A tyrosine on an exposed strand offers a binder both a flat ring to lean on and a hydroxyl for hydrogen bonding. Several sit on the face of our target, a sporulation protein from Bacillota, and its partner here is a helical minibinder of 87 residues.

Target sequence: MSKIRKSPQKQTAIRAKEAFTESLRLPRDVMLGASILTLIGDTELLVENYRGILEYTQECILLQGKHTRIRIEGCCLKIVYYTNEDMKIAGKISGVRYL

Starting binder: SKEYEEFLKEIAIEVEKIKSEKEIEEVLEKIKKKVEEFYEEYKKNGKKEEYRSFLLGLLNILRDEEDEEFQEFQMFLLDALNELAEQ

Computed backbone of the complex, before any changes:
Amino acid sequence: MSKIRKSPQKQTAIRAKEAFTESLRLPRDVMLGASILTLIGDTELLVENYRGILEYTQECILLQGKHTRIRIEGCCLKIVYYTNEDMKIAGKISGVRYL
Amino acid sequence: SKEYEEFLKEIAIEVEKIKSEKEIEEVLEKIKKKVEEFYEEYKKNGKKEEYRSFLLGLLNILRDEEDEEFQEFQMFLLDALNELAEQ
Repeated sequence: MSKIRKSPQKQTAIRAKEAFTESLRLPRDVMLGASILTLIGDTELLVENYRGILEYTQECILLQGKHTRIRIEGCCLKIVYYTNEDMKIAGKISGVRYL
Repeated sequence: SKEYEEFLKEIAIEVEKIKSEKEIEEVLEKIKKKVEEFYEEYKKNGKKEEYRSFLLGLLNILRDEEDEEFQEFQMFLLDALNELAEQ
């Protein structure tokens, strides 16, 4: 497992996404514990430090965080990209709820 | 009754045990074949929710995989889920 996940594979298609995260300069302690949600208007949401995707429809994307579930509500919701650490959601976002 | 759940459990174990690039390719081919089977069953029988749940399960299992072949397949899964959501 760990040998397959060595650094050469980390320098492939996700480097651009890592550069975006680094530009935010988020504290490492925050990234290791809490999910970080960056909402740009009501049309784009960047999620960092998520653990899983529990539901995925146009009206609801349900994510598993470390201690809570995060429900993103809206319409025309879609995940634009995702990695093991972050994702970008686009659409018309009407709410974010912690469960 | 949910064949995909048994496959997902089995494939999650196989993914954790991968030790070589050859095993990556073999596991991916097994996954791709199963995706095609469920897609065909969805088109024939209208089992949209089973197909969606299966794709979502795969997305979660492969989320941590950094190998380029897995990452390309992750994008395929995301595209398939987006197309399904647009219906």

All structures and outcomes here are computed, not measured, with each verdict resting on a predicted interface. Substitutions are always in the binder, and target residues are marked as such. Each mutant is built on the running best and compared with it.

Q: How does predicted affinity change with p.Ile18Phe, p.Asn60Tyr, p.Gln74Asp and p.Leu81Gln? Ile18 is in a loop, without steady contact. Asn60, on helix 3, hydrogen bonds to the backbone of target Ile53. On helix 4, Gln74 rests on target Tyr82 and Leu81 on target Tyr56.

A: Predicted affinity is lower, and the mutant has no reliable placement. Three contact residues change together, so none can be singled out.

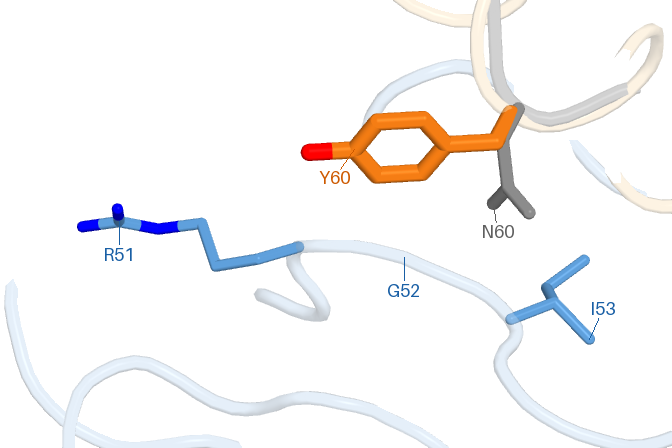
p.Asn60Tyr overlaid on the earlier pose near target Arg51, Gly52 and Ile53, with the old side chain gray, the new one orange and target residues blue. Each close-up shows one of several predicted models, with close polar atoms joined by dashes; only those that persist from model to model count as bonds in the text.

Q: Is p.Leu56Asn with p.Leu59Phe, p.Glu66Lys and p.Gln74Leu a predicted improvement? Leu56 lies against target Ile53 and Glu55, and Leu59 against target Ile53 and Tyr82. Glu66 grazes target Arg5, while Gln74 meets target Tyr82.

A: No, it is a predicted step backward, with no dependable pose. Disturbing both leucines around target Ile53 may spoil a hydrophobic patch.

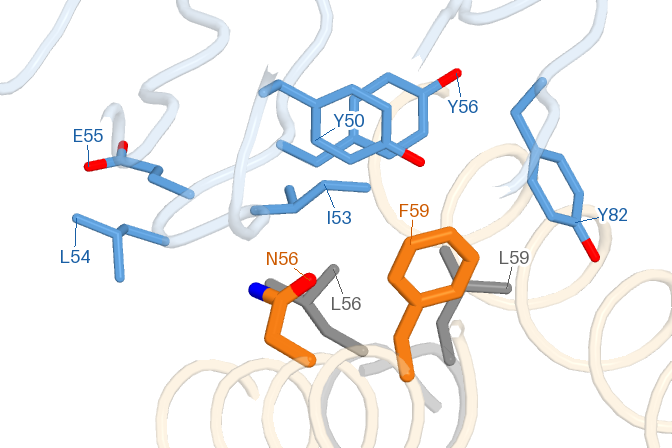
p.Leu56Asn and p.Leu59Phe near target Ile53, Glu55 and Tyr82.

Q: Does modelled binding improve with p.Lys19Phe, p.Glu65Met, p.Glu68Ile and p.Met75Val? Only Met75 has even a light contact, with target Val80.

A: No, modelled binding is on a par, although the pose is uncertain. These positions contributed little contact to begin with.

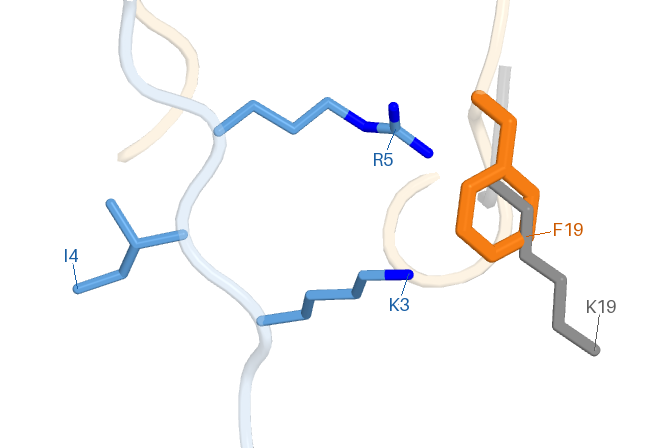
p.Lys19Phe near target Lys3, Ile4 and Arg5.

Q: Do p.Glu21Asp, p.Glu68Arg and p.Gln71Asn weaken the predicted hold? None of the old residues steadily touches the target.

A: No, the predicted hold is about the same. The replacements make no steady contact either, which probably explains why even a charge reversal passes unnoticed.

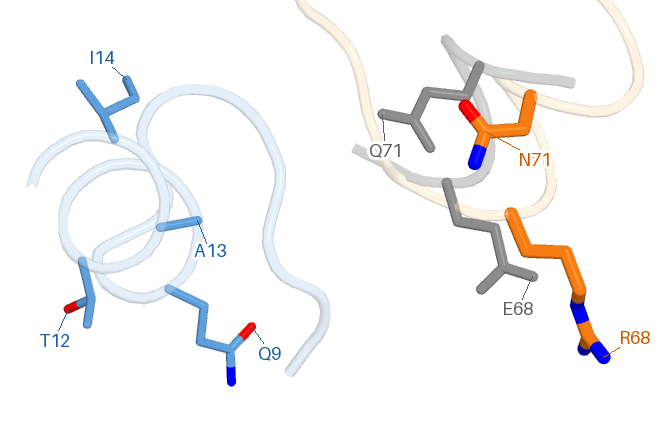
p.Gln71Asn and p.Glu68Arg with target Gln9, Thr12, Ala13 and Ile14.

Q: Is p.Ala85Val a better predicted binder? Ala85, near the end of helix 4, just brushes target Gln58.

A: Yes, it is predicted to be better, and becomes the running best. Val85 nestles against target Tyr56, Thr57 and Gln58. Its extra methyl groups probably fill space that alanine left empty, outweighing a backbone hydrogen bond from Leu59 to target Tyr82 lost as the pose shifts.

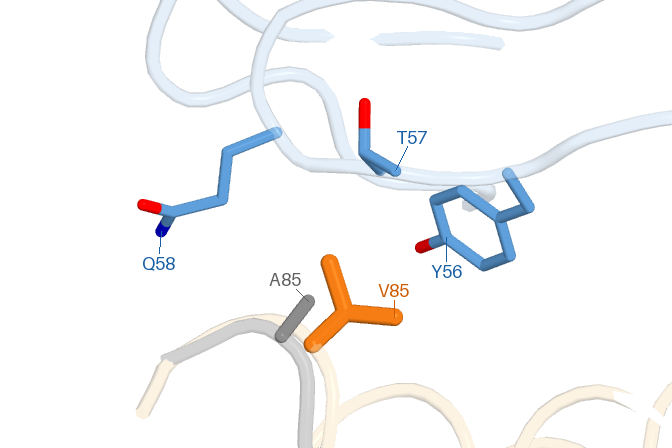
p.Ala85Val beside target Tyr56, Thr57 and Gln58.

Q: What happens to predicted affinity with p.Asn60Trp, p.Glu68Asp and p.Glu86Ala? Asn60 bonds to the backbone of target Ile53, Glu68 has no steady partner, and Glu86 forms a salt bridge with target Lys78.

A: Predicted affinity rises, and all three carry forward. Trp60 spreads over target Gly52, Leu54 and Gln64, Asp68 stays free, and Ala86 skims target Gln58. In the shifted pose, Arg52 pairs with target Glu55 and Met75 engages target Tyr82, while Leu56, Leu59 and Arg63 lose some packing. The broad indole ring may help, but its effect is not isolated.

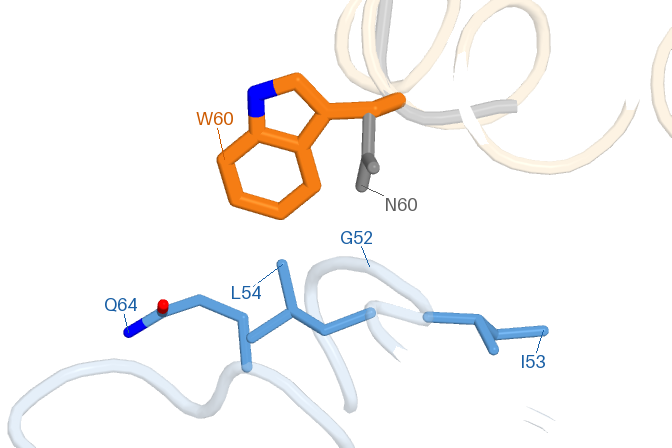
p.Asn60Trp, with the old binder overlaid on the new pose, near target Gly52, Ile53, Leu54 and Gln64.

Q: Is p.Asp79Phe a predicted improvement? Asp79, on helix 4, hydrogen bonds to target Tyr82 through both side chain and backbone.

A: No, the prediction is worse. Phe79 finds no steady partner, Met75 loses its bond to target Tyr82, and Arg63 moves close to the like-charged target Arg51. A ring with no polar group apparently cannot replace the aspartate.

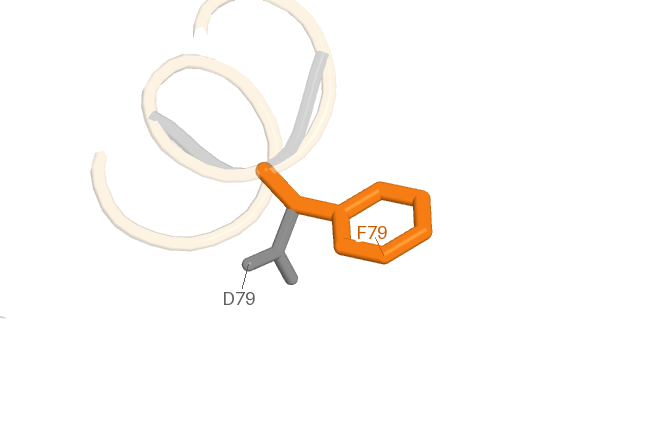
p.Asp79Phe, with no target residue close enough to be drawn.

Q: Does p.Ala86Ser improve modelled binding? Ala86 lightly touches target Gln58.

A: No, modelled binding is comparable, so alanine stays. Ser86 grazes target Lys78, and a shift lets Gln71 hydrogen bond to target Asn84. One small residue seems as suitable as the other.

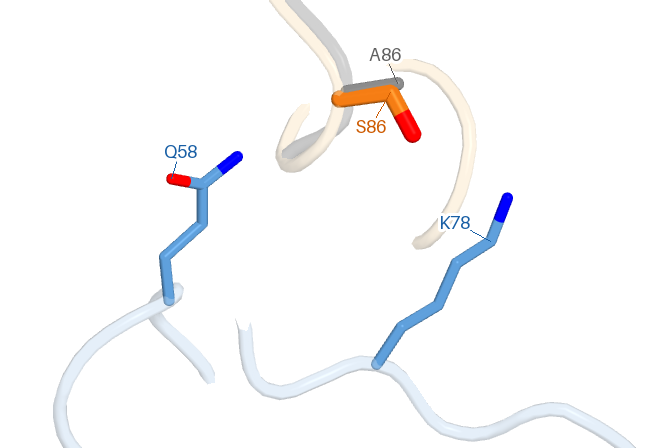
p.Ala86Ser with target Gln58 and Lys78.

Q: Do p.Leu56Phe, p.Leu59Asn, p.Arg63Gln and p.Leu81Gly loosen the predicted hold? Leu56 skims target residues Ile53 through Tyr56, Leu59 brushes target Ile53, and Arg63 grazes target Arg51. Leu81 sits against target Tyr56.

A: Yes, the predicted hold is much weaker, and no trustworthy pose emerges. Glycine removes a packing side chain and tends to destabilize helices, but any of the four could be responsible.

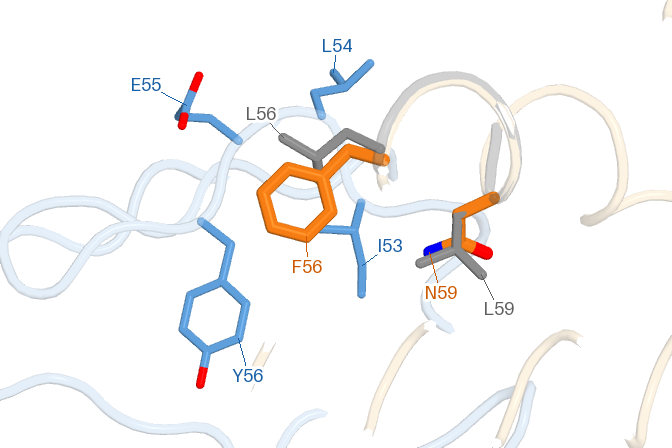
p.Leu56Phe and p.Leu59Asn overlaid on the earlier pose near target Ile53, Leu54, Glu55 and Tyr56.

Q: Do p.Arg52Tyr, p.Leu59Val and p.Val85Leu make a better predicted binder? Arg52 forms a salt bridge with target Glu55, Leu59 brushes target Ile53, and Val85 fits against target Tyr56, Thr57 and Gln58.

A: No, a far poorer one is predicted. Tyr52 reaches target Tyr56 and Val59 reaches target Tyr82, but the salt bridge is gone, Trp60 is repositioned, and Leu85 keeps only target Thr57. The new contacts presumably fail to repay those losses.

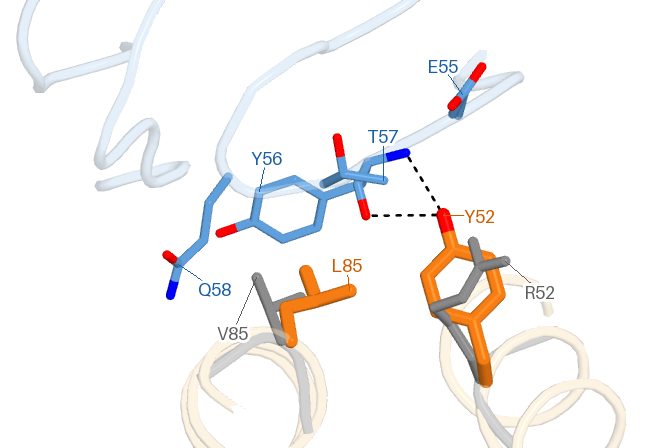
p.Val85Leu and p.Arg52Tyr near target Glu55, Tyr56, Thr57 and Gln58.

Q: Where does p.Asn82Asp leave predicted affinity? Asn82, on helix 4, leans on target Tyr56 and hydrogen bonds to both that residue and the backbone of target Ile79.

A: Predicted affinity is far lower. Asp82 keeps target Tyr56 but loses the backbone bond, and Met75 and Asp79 lose their bonds to target Tyr82. The likely cause is that an amide can donate a hydrogen bond, while a carboxylate of nearly the same shape cannot.

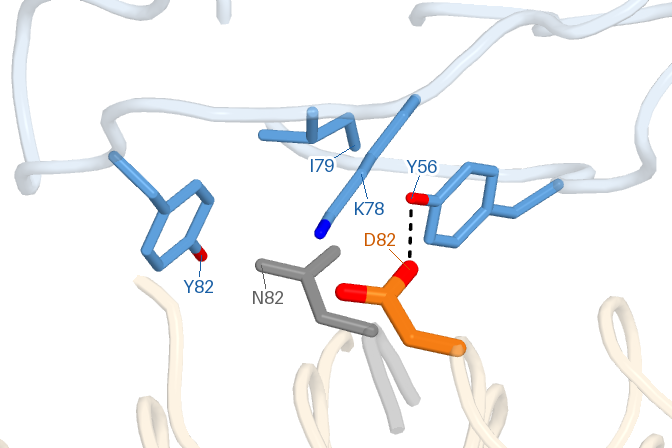
p.Asn82Asp among target Tyr56, Lys78, Ile79 and Tyr82.

Q: Is p.Asn82Glu a predicted improvement? It replaces the same asparagine linking target Tyr56 and Ile79.

A: No, it is a large predicted step backward. Glu82 gains a salt bridge with target Lys78 but gives up both original partners, and Asp79 again lets go of target Tyr82. Both acids suggest that the neutral amide matters more here than charge pairing.

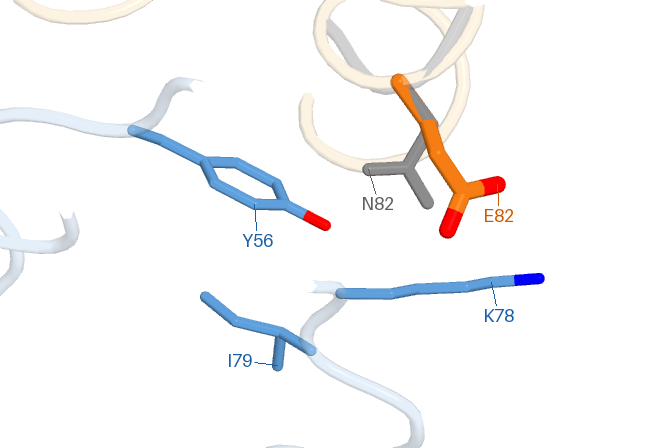
p.Asn82Glu near target Tyr56, Lys78 and Ile79.

Q: Does p.Leu56Phe alone improve modelled binding? Leu56 makes only light contact along target residues Ile53 through Tyr56.

A: No, modelled binding falls sharply, with no reliable pose. This substitution could by itself account for the earlier four-way result. Perhaps a rigid ring cannot fit where helix 3 crosses the target strand.

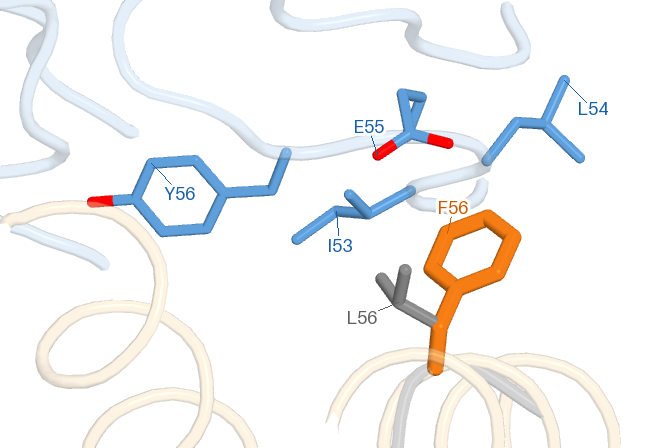
p.Leu56Phe overlaid on the earlier pose beside target Ile53, Leu54, Glu55 and Tyr56.

Q: Does p.Arg63Lys weaken the predicted hold? Arg63, on helix 3, only grazes target Arg51.

A: No, the predicted hold becomes much firmer, giving a new running best. Lys63 tucks among target Tyr50, Arg51, Tyr82 and Asn84, and hydrogen bonds to the backbones of target Tyr50 and Asn84. Its compact amino group probably suits this niche better than a broad guanidinium. The pose shifts too: Leu56 regains target Ile53, and Leu8 and Lys9 meet target Phe20, while Met75 and Asp79 lose backbone bonds to target Tyr82.

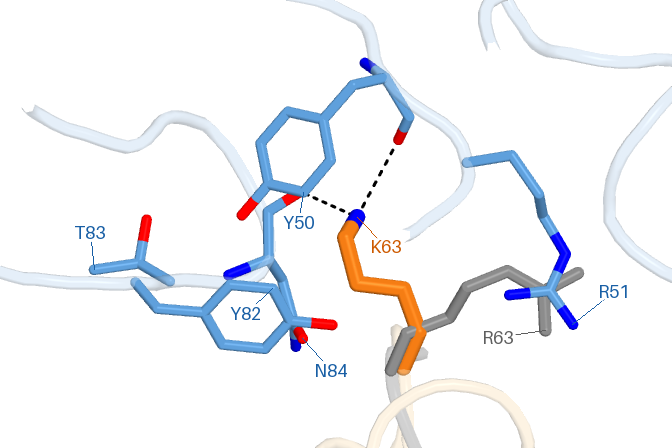
p.Arg63Lys among target Tyr50, Arg51, Tyr82, Thr83 and Asn84.

Q: Do p.Glu49Gln, p.Arg52Leu and p.Leu81Met make a better predicted binder? Glu49 grazes target Lys10, Arg52 pairs with target Glu55, and Leu81 rests on target Tyr56.

A: No, the predicted binder is far poorer and lacks a dependable pose. Removing the salt bridge or altering the tyrosine packing could each be costly.

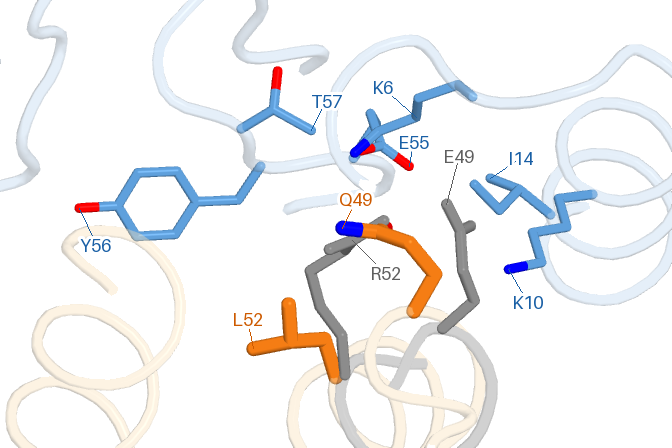
p.Arg52Leu and p.Glu49Gln overlaid on the earlier pose near target Lys10, Glu55 and Tyr56.

Q: How does predicted affinity respond to p.Leu8Val, p.Ala12Gly and p.Leu56Phe? On helix 1, Leu8 contacts target Phe20 and Ala12 brushes target Leu24. Leu56 lies against target Ile53 and Glu55.

A: Predicted affinity drops steeply, and the placement is uncertain. Phe56 is the likely culprit given its effect alone, so we learn little about helix 1.

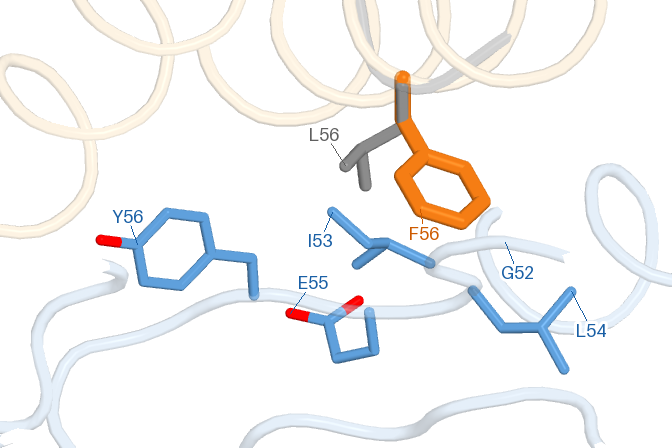
p.Leu56Phe overlaid on the earlier pose near target Gly52, Ile53 and Glu55.

Q: Is p.Ala86Leu a predicted improvement? Ala86 still just skims target Gln58.

A: No, the prediction is far worse. Leu86 leans on target Lys78 and the binder adopts a different pose. Since serine was tolerated, a bulky hydrophobic group here may favor a poorer arrangement.

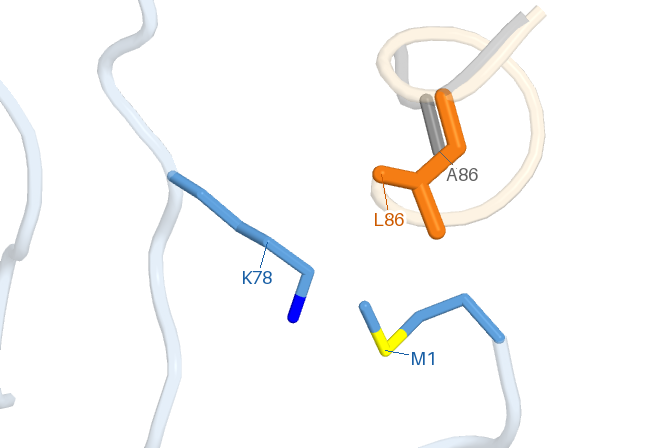
p.Ala86Leu, with the old binder overlaid on the new pose, near target Met1 and Lys78.

Q: Does modelled binding improve with p.Ser53Asn, p.Leu56Ile, p.Trp60Asn and p.Gln74Lys? Ser53 grazes target Lys17, and Leu56 contacts target Ile53 and Glu55. Trp60 covers target Thr21, Arg51, Gly52, Leu54 and Gln64, while Gln74 brushes target Tyr82 and Asn84.

A: Yes, modelled binding improves, and all four are kept. Asn53 has no steady partner, Ile56 sits on target Ile53, and Lys74 lies against target Tyr82. Asn60 touches target Gly52 and restores the bond to the backbone of target Ile53. The contacts with target Phe20 disappear, so they seem dispensable, as does the tryptophan. No single substitution can take the credit.

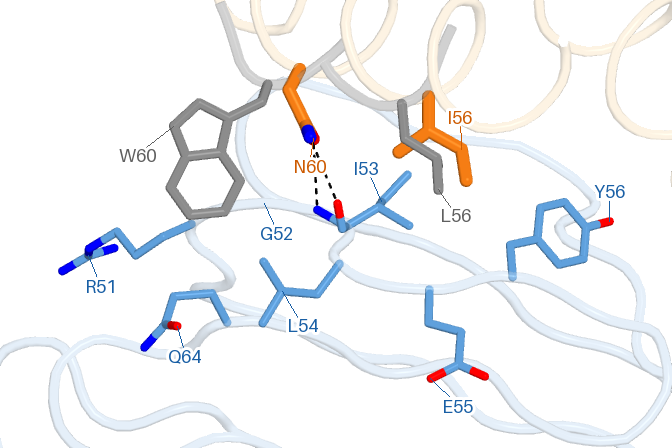
p.Trp60Asn and p.Leu56Ile near target Gly52, Ile53, Leu54 and Glu55.

That mutant is the overall best, with a confident interface and far better predicted binding than the start. It carries p.Ser53Asn, p.Leu56Ile, p.Arg63Lys, p.Glu68Asp, p.Gln74Lys, p.Ala85Val and p.Glu86Ala.

Final binder: SKEYEEFLKEIAIEVEKIKSEKEIEEVLEKIKKKVEEFYEEYKKNGKKEEYRNFLIGLLNILKDEEDDEFQEFKMFLLDALNELVAQ

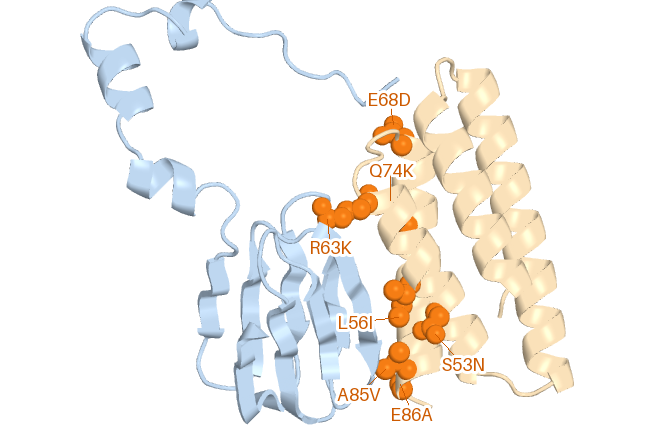
The final complex, with the target pale blue, the binder pale orange and side chains that differ from the start as orange spheres.

The predictions favor a binder that lays helices 3 and 4 across the target's strands, pairing aliphatic packing with hydrogen bonds to exposed backbone. The clearest preferences are lysine at binder position 63, between target Tyr50 and Asn84; asparagine at 82, linking target Tyr56 and Ile79; and valine at 85, against target Tyr56 through Gln58. Leucine or isoleucine suits 56, over target Ile53, and a small residue suits 86.

With less direct evidence, they favor keeping Leu59 and Lys74 on target Tyr82, Leu78 on target Ile79 and Tyr81, and Leu81 on target Tyr56. Position 60 accommodates asparagine or tryptophan, and both mutants that replaced Arg52 fared poorly. The predictions argue against phenylalanine at 56 or 79, an acid at 82 and leucine at 86.